# Designing a minibinder against a periplasmic heavy metal sensor

Target, a periplasmic heavy metal sensor from Ignavibacteria (possibly one domain of it): MLHKNLLTILSVFMLLTSVLAQRHERMKPMQKMEELRKIKLIEILQMNEETSVKFFTRRYEHMKRIENLNQTGKEKMDQIDELLTGQKENSDQVLKKAIDEYLQIQENIMRERQNFLKSATEILTIEQMGKLVVFEEKFRNEVSGLLFRERFKKQRDN

Starting binder, 71 residues: VRSVREVIELMIDFLLEHMPQTEEVREVIAFLEVLADDDDVEGLDPDGIREIVAFFLGDFDEDMDDYLARR

The two are predicted to dock like this:
Amino acid sequence: MLHKNLLTILSVFMLLTSVLAQRHERMKPMQKMEELRKIKLIEILQMNEETSVKFFTRRYEHMKRIENLNQTGKEKMDQIDELLTGQKENSDQVLKKAIDEYLQIQENIMRERQNFLKSATEILTIEQMGKLVVFEEKFRNEVSGLLFRERFKKQRDN
Amino acid sequence: VRSVREVIELMIDFLLEHMPQTEEVREVIAFLEVLADDDDVEGLDPDGIREIVAFFLGDFDEDMDDYLARR
């Protein structure tokens, strides 16, 4: 009950903030990219309203869990780097433990992705699941890296 | 030599002049406006930005390339 009221309030708030963001142009590129992904997912999955609410609620919670896992993974990678650069007391046993913890985070990320897809099978048709898997794979491979990787296509020509 | 911001602004001009103003086109324009206003815009690769536009709107790179070359 409380979570339903909170979701309703968040939905109204999100609509209001979208209008304000258009006026002030303070939105970060990744926030706008997520809006584009959502719009495109609505178009390609052609979900009815009830299915859309269920799907995007689950997707939002999934993305929060992935963000938290990625942050923890960064912290573990930073700890490994500190051990290698002599900023902390080190030994093979300490370093192995840090590496094992990092690898556990990577396994947890993969498990979360599988859990989300399994959860989506409860509300999407098989055809919709196929479209979701293909879209997200293409987005990850063709789009997300383009914003964060340096491209040197013209450095060699110059 | 054009800055990345200037290239993005020309891409916006192209979309406004040559594309139907559907919801998708308007939302991609809004994305490009957010990119152009970002403090880190000059670190982006313009070809990558064009590929993002094509991912959402389809392939029109030759027409856009011609537009950018004339400007």

The site is mostly helical. The binder's helix 2 lies along target residues K28 to K40, where lysines flank the nonpolar P29, M33, L36 and I39. Its helix 3 meets part of that stretch, along with target F135, K138, F139 and the loop residue L146.

Every structure and outcome here is predicted, and none comes from a binding measurement. Each round makes substitutions in the parent, the best binder so far, and is compared with it.

## Round 1: E24M

Binder E24, in helix 2, forms a salt bridge with target K40 but sits near the like charge of target E43. Could E24M give the binder a tighter hold?

Prediction: Yes, a much tighter hold.

M24 rests against target L36, I39 and K40, and the pose shifts. Covering nonpolar surface and removing a repulsion probably outweigh the lost salt bridge. This variant becomes the parent.

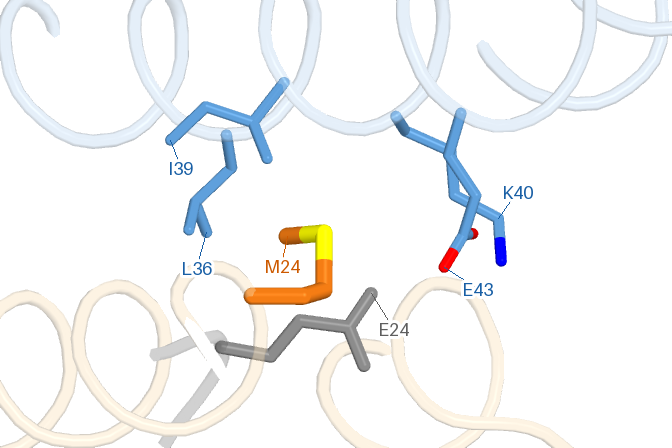
E24M beside target L36, I39, K40 and E43, with the old side chain gray, the new one orange and target residues blue, as in all the close-ups. Throughout, dashed lines are the polar contacts of just the one model drawn; the text goes by what most predictions agree on, which may be fewer bonds.

## Round 2: G43R + D45N

Both positions lie in the binder loop between helices 2 and 3. G43 only grazes target R151 and K154, and D45 grazes K153 and K154. Does G43R + D45N make the binder stickier?

Prediction: Yes, stickier.

The pose shifts again. R43 and N45 form backbone-to-backbone hydrogen bonds with target R149 and L147 respectively, and R43 makes a salt bridge with target E150. Binder L35 and L44 also settle against target L147. Pairing the loops likely helps, though neither substitution can be credited alone. Both pass into the new parent.

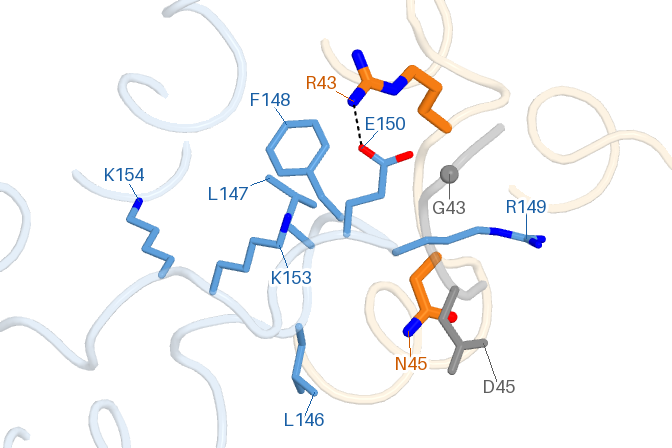
G43R and D45N with target L146 through E150, K153 and K154.

## Round 3: E27N + F55L

Binder E27, in helix 2, bridges to target K32 and touches I39, close to the negative E35. Binder F55, in helix 3, lies against target F135, K138, F139 and V143. Is binding lost with E27N + F55L?

Prediction: Yes, binding declines sharply.

N27 touches target L36 and I39 but forms no salt bridge, and L55 no longer reaches V143. The backbone bond from binder R43 also goes. Lost charge pairing and reduced packing could both contribute.

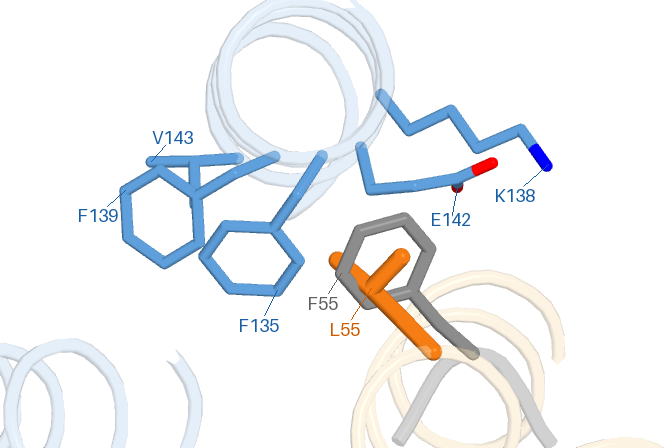
F55L with target F135, K138, F139, E142 and V143.

## Round 4: A30L + R43Y

Binder A30, in helix 2, is at the fringe of target K32, while R43 bonds to target R149 and E150. In what direction, if any, would A30L + R43Y move binding?

Prediction: Downward.

L30 packs against target K32, but Y43 merely brushes F148. The pose shifts, and binder L44 leaves target L147 and F148. The loop's losses probably exceed any gain in the helix.

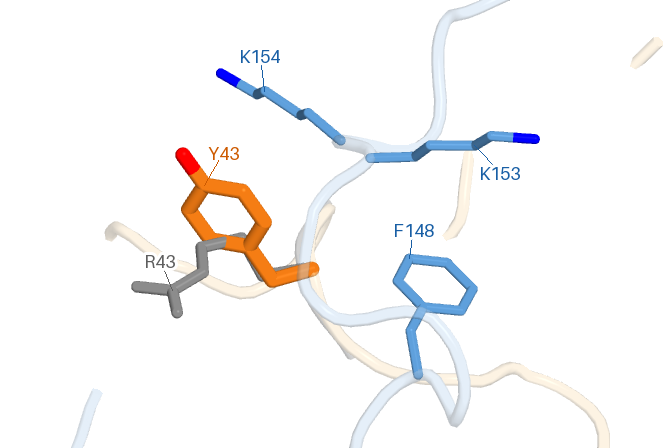
R43Y with target F148, K153 and K154, the old binder superimposed on the new pose.

## Round 5: F31D + L44F + E51Q

Binder F31, in helix 2, covers target K32, M33 and L36. Binder L44 touches target L147 and F148 and hydrogen-bonds to R149 through its backbone, while E51, in helix 3, leans on target L146. Do these substitutions strengthen binding?

Prediction: No, binding gets far weaker.

The model finds no reliable placement, so new contacts are unknown. Putting a charged aspartate against nonpolar surface is a plausible cause, but it is not tested separately.

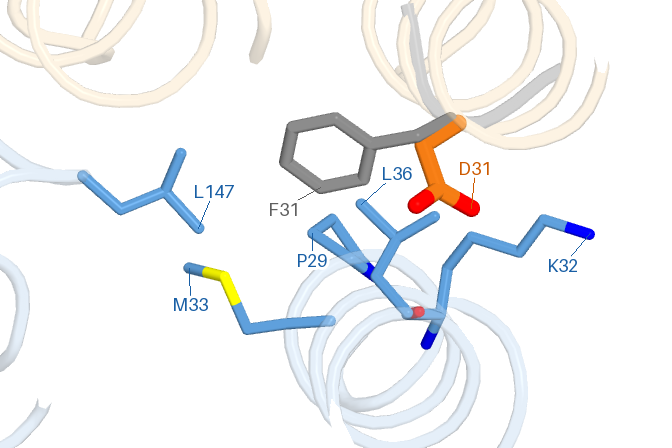
F31D with target P29, K32, M33, L36 and L147, the variant superimposed on the parent's pose.

## Round 6: V34Y + E51F

Binder V34, in helix 2, sits against target K28, P29 and K32, and E51 against target L146. Does V34Y + E51F make the association less stable?

Prediction: Yes, it becomes less stable.

Y34 keeps target P29 and K32 but loses K28, and F51 only skims E142. Binder R43 loses its backbone bond. These rigid rings may fit poorly, since their extra bulk brings no extra packing.

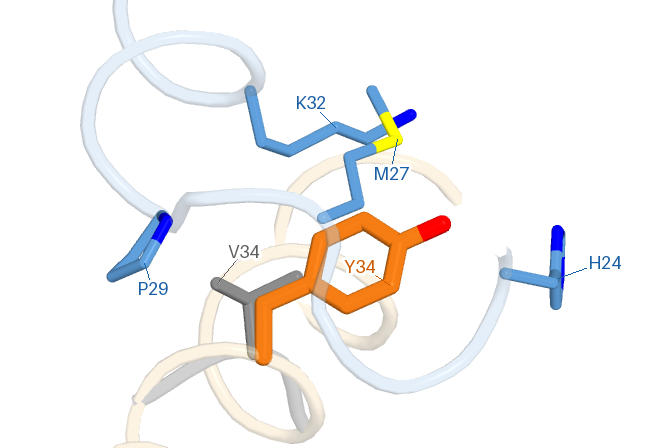
V34Y with target H24, M27, P29 and K32, the old binder superimposed on the new pose.

## Round 7: D38Q + N45L + I52M

In the binder loop, D38 touches target P29 and N45 pairs with the backbone of target L147. Binder I52, in helix 3, nestles among target M33, V143, L146 and L147. Could these substitutions tighten the hold?

Prediction: No, the hold is much looser.

No trustworthy pose emerges, so contacts cannot explain the result or single out a substitution.

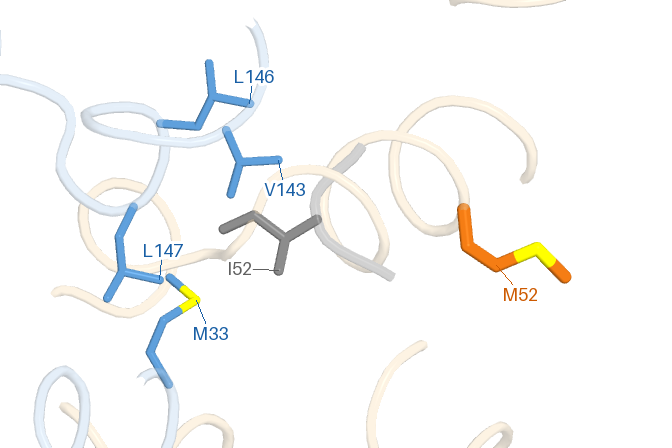
I52M with target M33, V143, L146 and L147, the variant superimposed on the parent's pose.

## Round 8: R43N + I52S

Binder R43 holds target R149 and E150, and I52 fills the nonpolar patch around target L146. Does R43N + I52S make the binder stickier?

Prediction: No, less sticky.

N43 hardly reaches target E150 and R151, and S52 retains only V143. Binder L35, L44 and N45 all lose hold of target L147. Serine is probably too small and polar for this patch, though the change at 43 may share the blame.

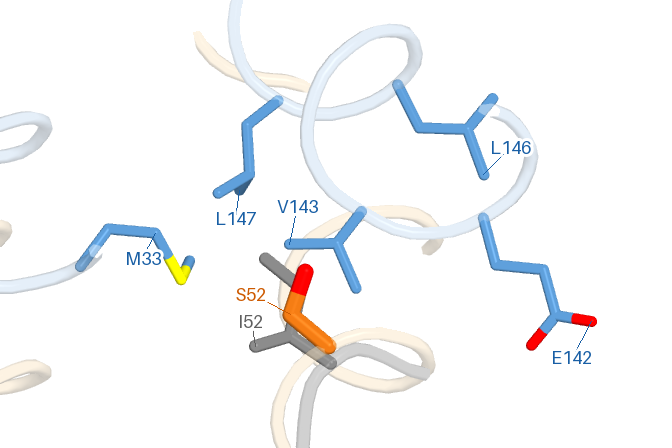
I52S with target M33, E142, V143, L146 and L147.

## Round 9: F55L

This substitution from round 3 now comes alone, replacing the ring that touches target F135, K138, F139 and V143. Is binding lost with F55L?

Prediction: Yes, binding declines.

L55 again misses target V143, binder R43 loses its backbone bond, and binder E51 ends up near the like-charged target E142. The larger ring seems to help seat helix 3. The steeper predicted drop in round 3 suggests that E27N adds a cost of its own.

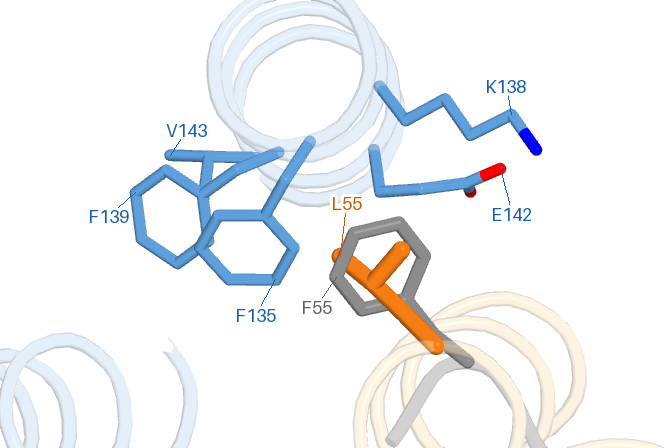
F55L with target F135, K138, F139, E142 and V143.

## Round 10: R43T + L44I + I49K

Binder R43 and L44 grip target L147 through E150, while I49, in helix 3, only just meets target L147. Which way, if at all, would these substitutions move binding?

Prediction: Steeply downward.

The complex cannot be modelled with confidence. Threonine and isoleucine branch near the backbone and might distort the loop, and lysine may be unwelcome beside a leucine, but both ideas are guesses.

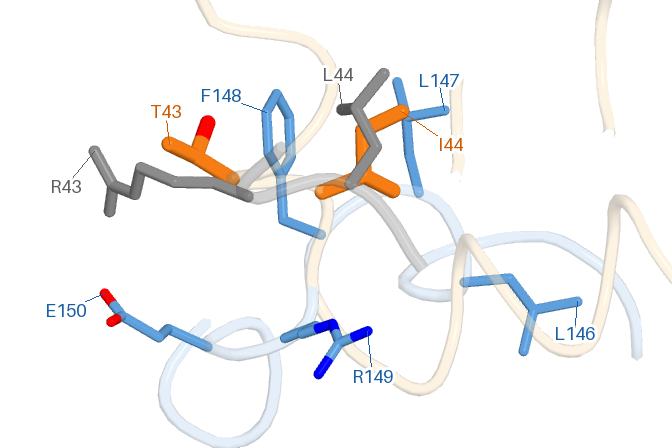
R43T and L44I with target L146 through E150, the variant superimposed on the parent's pose.

## Round 11: E27Q + A30E + R43V

Binder E27 pairs with target K32, A30 scarcely meets that lysine, and R43 bonds to target R149 and E150. Do these substitutions strengthen binding?

Prediction: No, binding stays about the same.

Q27 keeps target I39, while E30 takes over the salt bridge to K32. V43 loses the bridge to target E150 but preserves the backbone bond to R149 and packs against F148. The changes may offset one another, and arginine appears dispensable in this combination. The parent is kept.

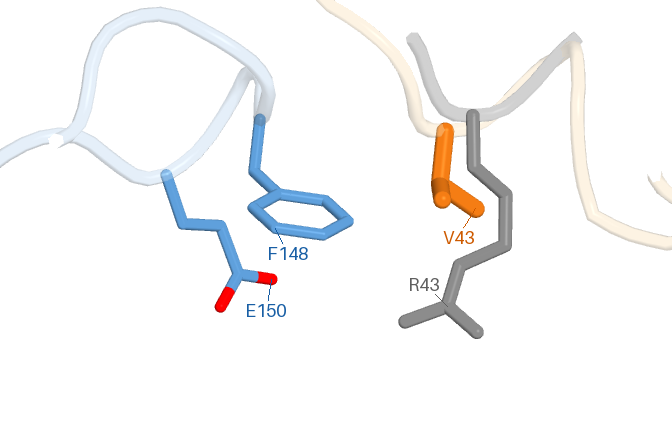
R43V with target F148 and E150.

## Round 12: F31L + R43I + L44P

Binder F31 covers target K32, M33 and L36, and R43 and L44 both hydrogen-bond to target R149. Do these substitutions destabilize the association?

Prediction: Yes, it becomes far less stable.

L31 keeps the same partners, but I43 and P44 make only glancing contact with the target loop. Proline has no backbone NH and restricts the chain's shape, so it is a reasonable suspect, though not an isolated one.

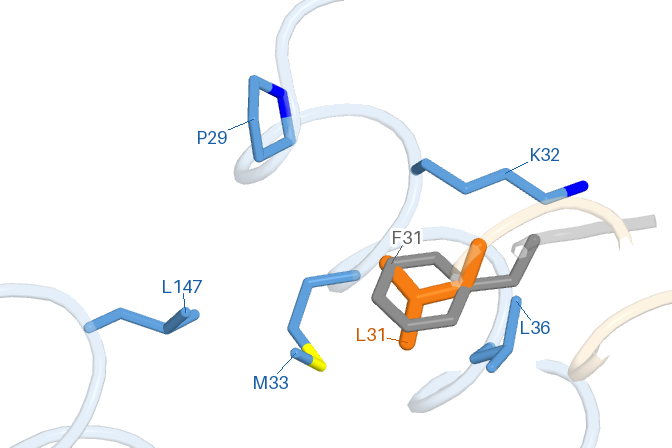
F31L with target P29, K32, M33, L36 and L147.

## Round 13: I52F + F55L + F56L

In helix 3, binder I52 and F55 cover the target surface around F139 to L147. Binder F56 touches target M33, L36, R37, K40 and F139, with a backbone hydrogen bond to K40. Could these substitutions give a tighter hold?

Prediction: No, a looser hold.

F52 spreads onto target L36, F139 and E142 but leaves L147. L55 loses target V143, and L56 loses M33, R37 and F139 while gaining F135. The new ring apparently cannot fully replace those removed.

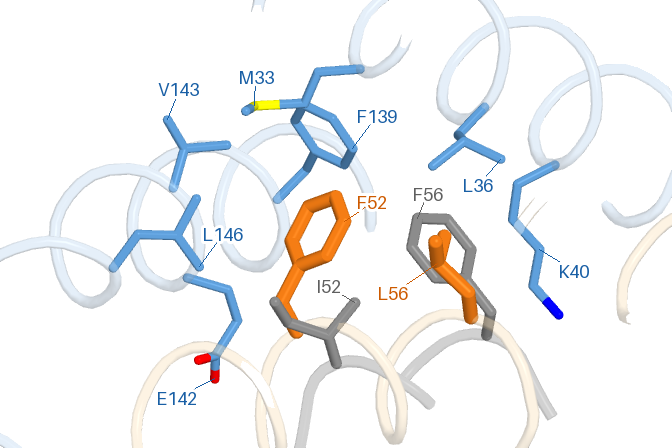
I52F and F56L with target M33, L36, K40, F139, E142, V143 and L146.

## Round 14: F56L

Here the only change is to binder F56, which spans from target M33 through K40 across to F139. Does F56L make the binder stickier?

Prediction: No, far less sticky.

L56 keeps target L36, K40 and F139 but loses M33 and R37, and the binder loop's bond to target R149 from R43 disappears. Leucine probably underfills this space. The milder predicted loss in round 13 hints that F52 partly compensates there.

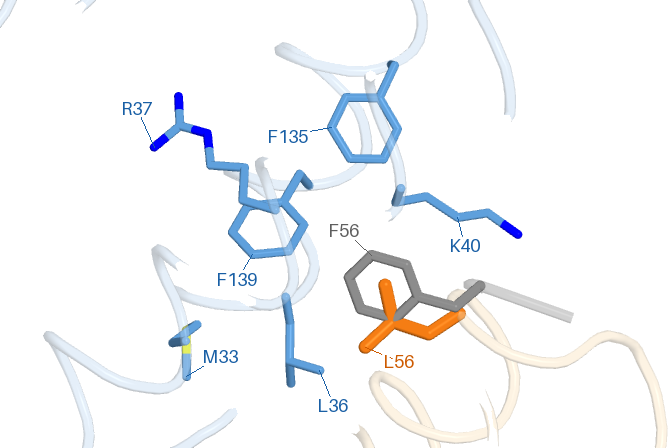
F56L with target M33, L36, R37, K40, F135 and F139.

## Round 15: F31M + F56I

Binder F31 and F56 both rest on target M33 and L36, from different helices. Is binding lost with F31M + F56I?

Prediction: Yes, binding falls steeply.

M31 retains its partners, whereas I56 keeps only target K40 and F139. This fits a need for a large ring at 56, although F31M may also contribute.

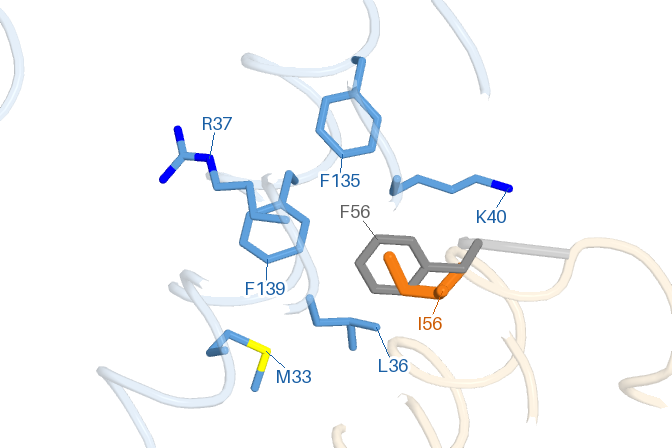
F56I with target M33, L36, R37, K40, F135 and F139.

## Round 16: E23Y + V34M + D38M

Binder E23, in helix 2, has no lasting target contact. Binder V34 touches target K28, P29 and K32, and D38 touches P29. In what direction, if any, would these substitutions move binding?

Prediction: Upward.

Y23 packs against target I39, M34 keeps the valine's partners, and M38 reaches target E25 and F148 as well as P29. Binder F31 gains target P29, and D39 gains a backbone hydrogen bond to target E25. Wider nonpolar coverage is the likely benefit, though the individual shares are unknown. All three enter the new parent.

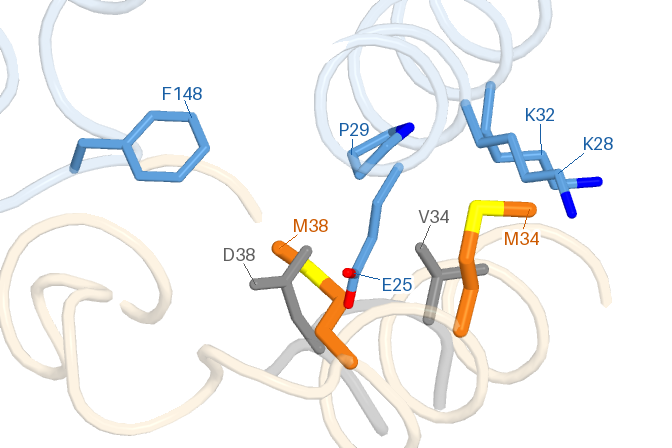
V34M and D38M with target E25, K28, P29, K32 and F148.

## Round 17: R43L

In this parent, binder R43 pairs with the backbone of target R149 and lies against F152. Does R43L strengthen binding?

Prediction: No, binding gets weaker.

L43 loses both interactions and just grazes target L147. Binder M38 also leaves target E25 and F148. Since V43 keeps the backbone bond in round 11 without a predicted loss, loop positioning may matter more than charge. The parent is kept.

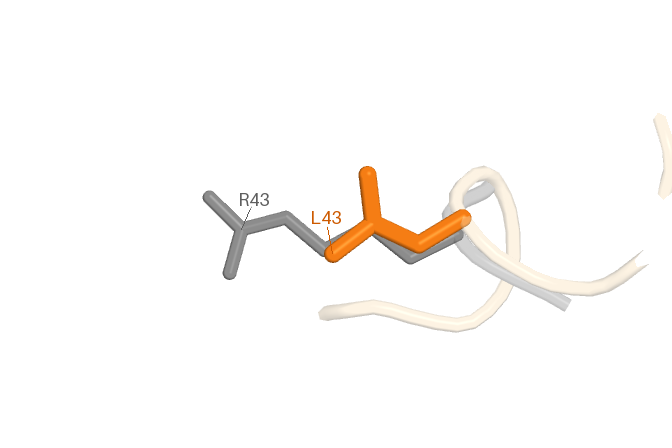
R43L, with the old binder superimposed on the new pose and no target residue near enough to draw.

## The final design

The best design is the round 16 variant, carrying E23Y + E24M + V34M + D38M + G43R + D45N. It is predicted to bind far better than the start, with a confidently modelled interface.

Final binder: VRSVREVIELMIDFLLEHMPQTYMVREVIAFLEMLADMDDVERLNPDGIREIVAFFLGDFDEDMDDYLARR

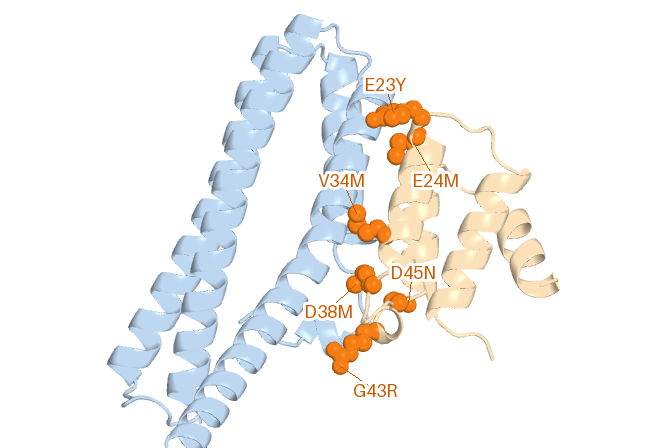
The whole final complex, with the target pale blue, the binder pale orange and side chains that differ from the start as orange spheres.

## What this target wants

The predictions favor broad nonpolar coverage from binder helix 2. Methionine at 24, against target L36 and I39, has the clearest support. Y23, M34 and M38 are favored as a group, around a central F31 that is never changed alone. An acidic side chain facing target K32, from position 27 or perhaps 30, appears useful.

In helix 3, they favor phenylalanine at 55 and especially at 56, near target F139, with a sizeable nonpolar residue at 52. In the binder loop, they favor R43, L44 and N45, which hold the backbone against target L147 to R149.

They argue against shrinking the rings at 55 and 56 or disturbing the loop pairing. With less certainty, because these come in combinations, they also disfavor aspartate at 31, proline at 44, serine at 52 and aromatic rings at 34 and 51 together.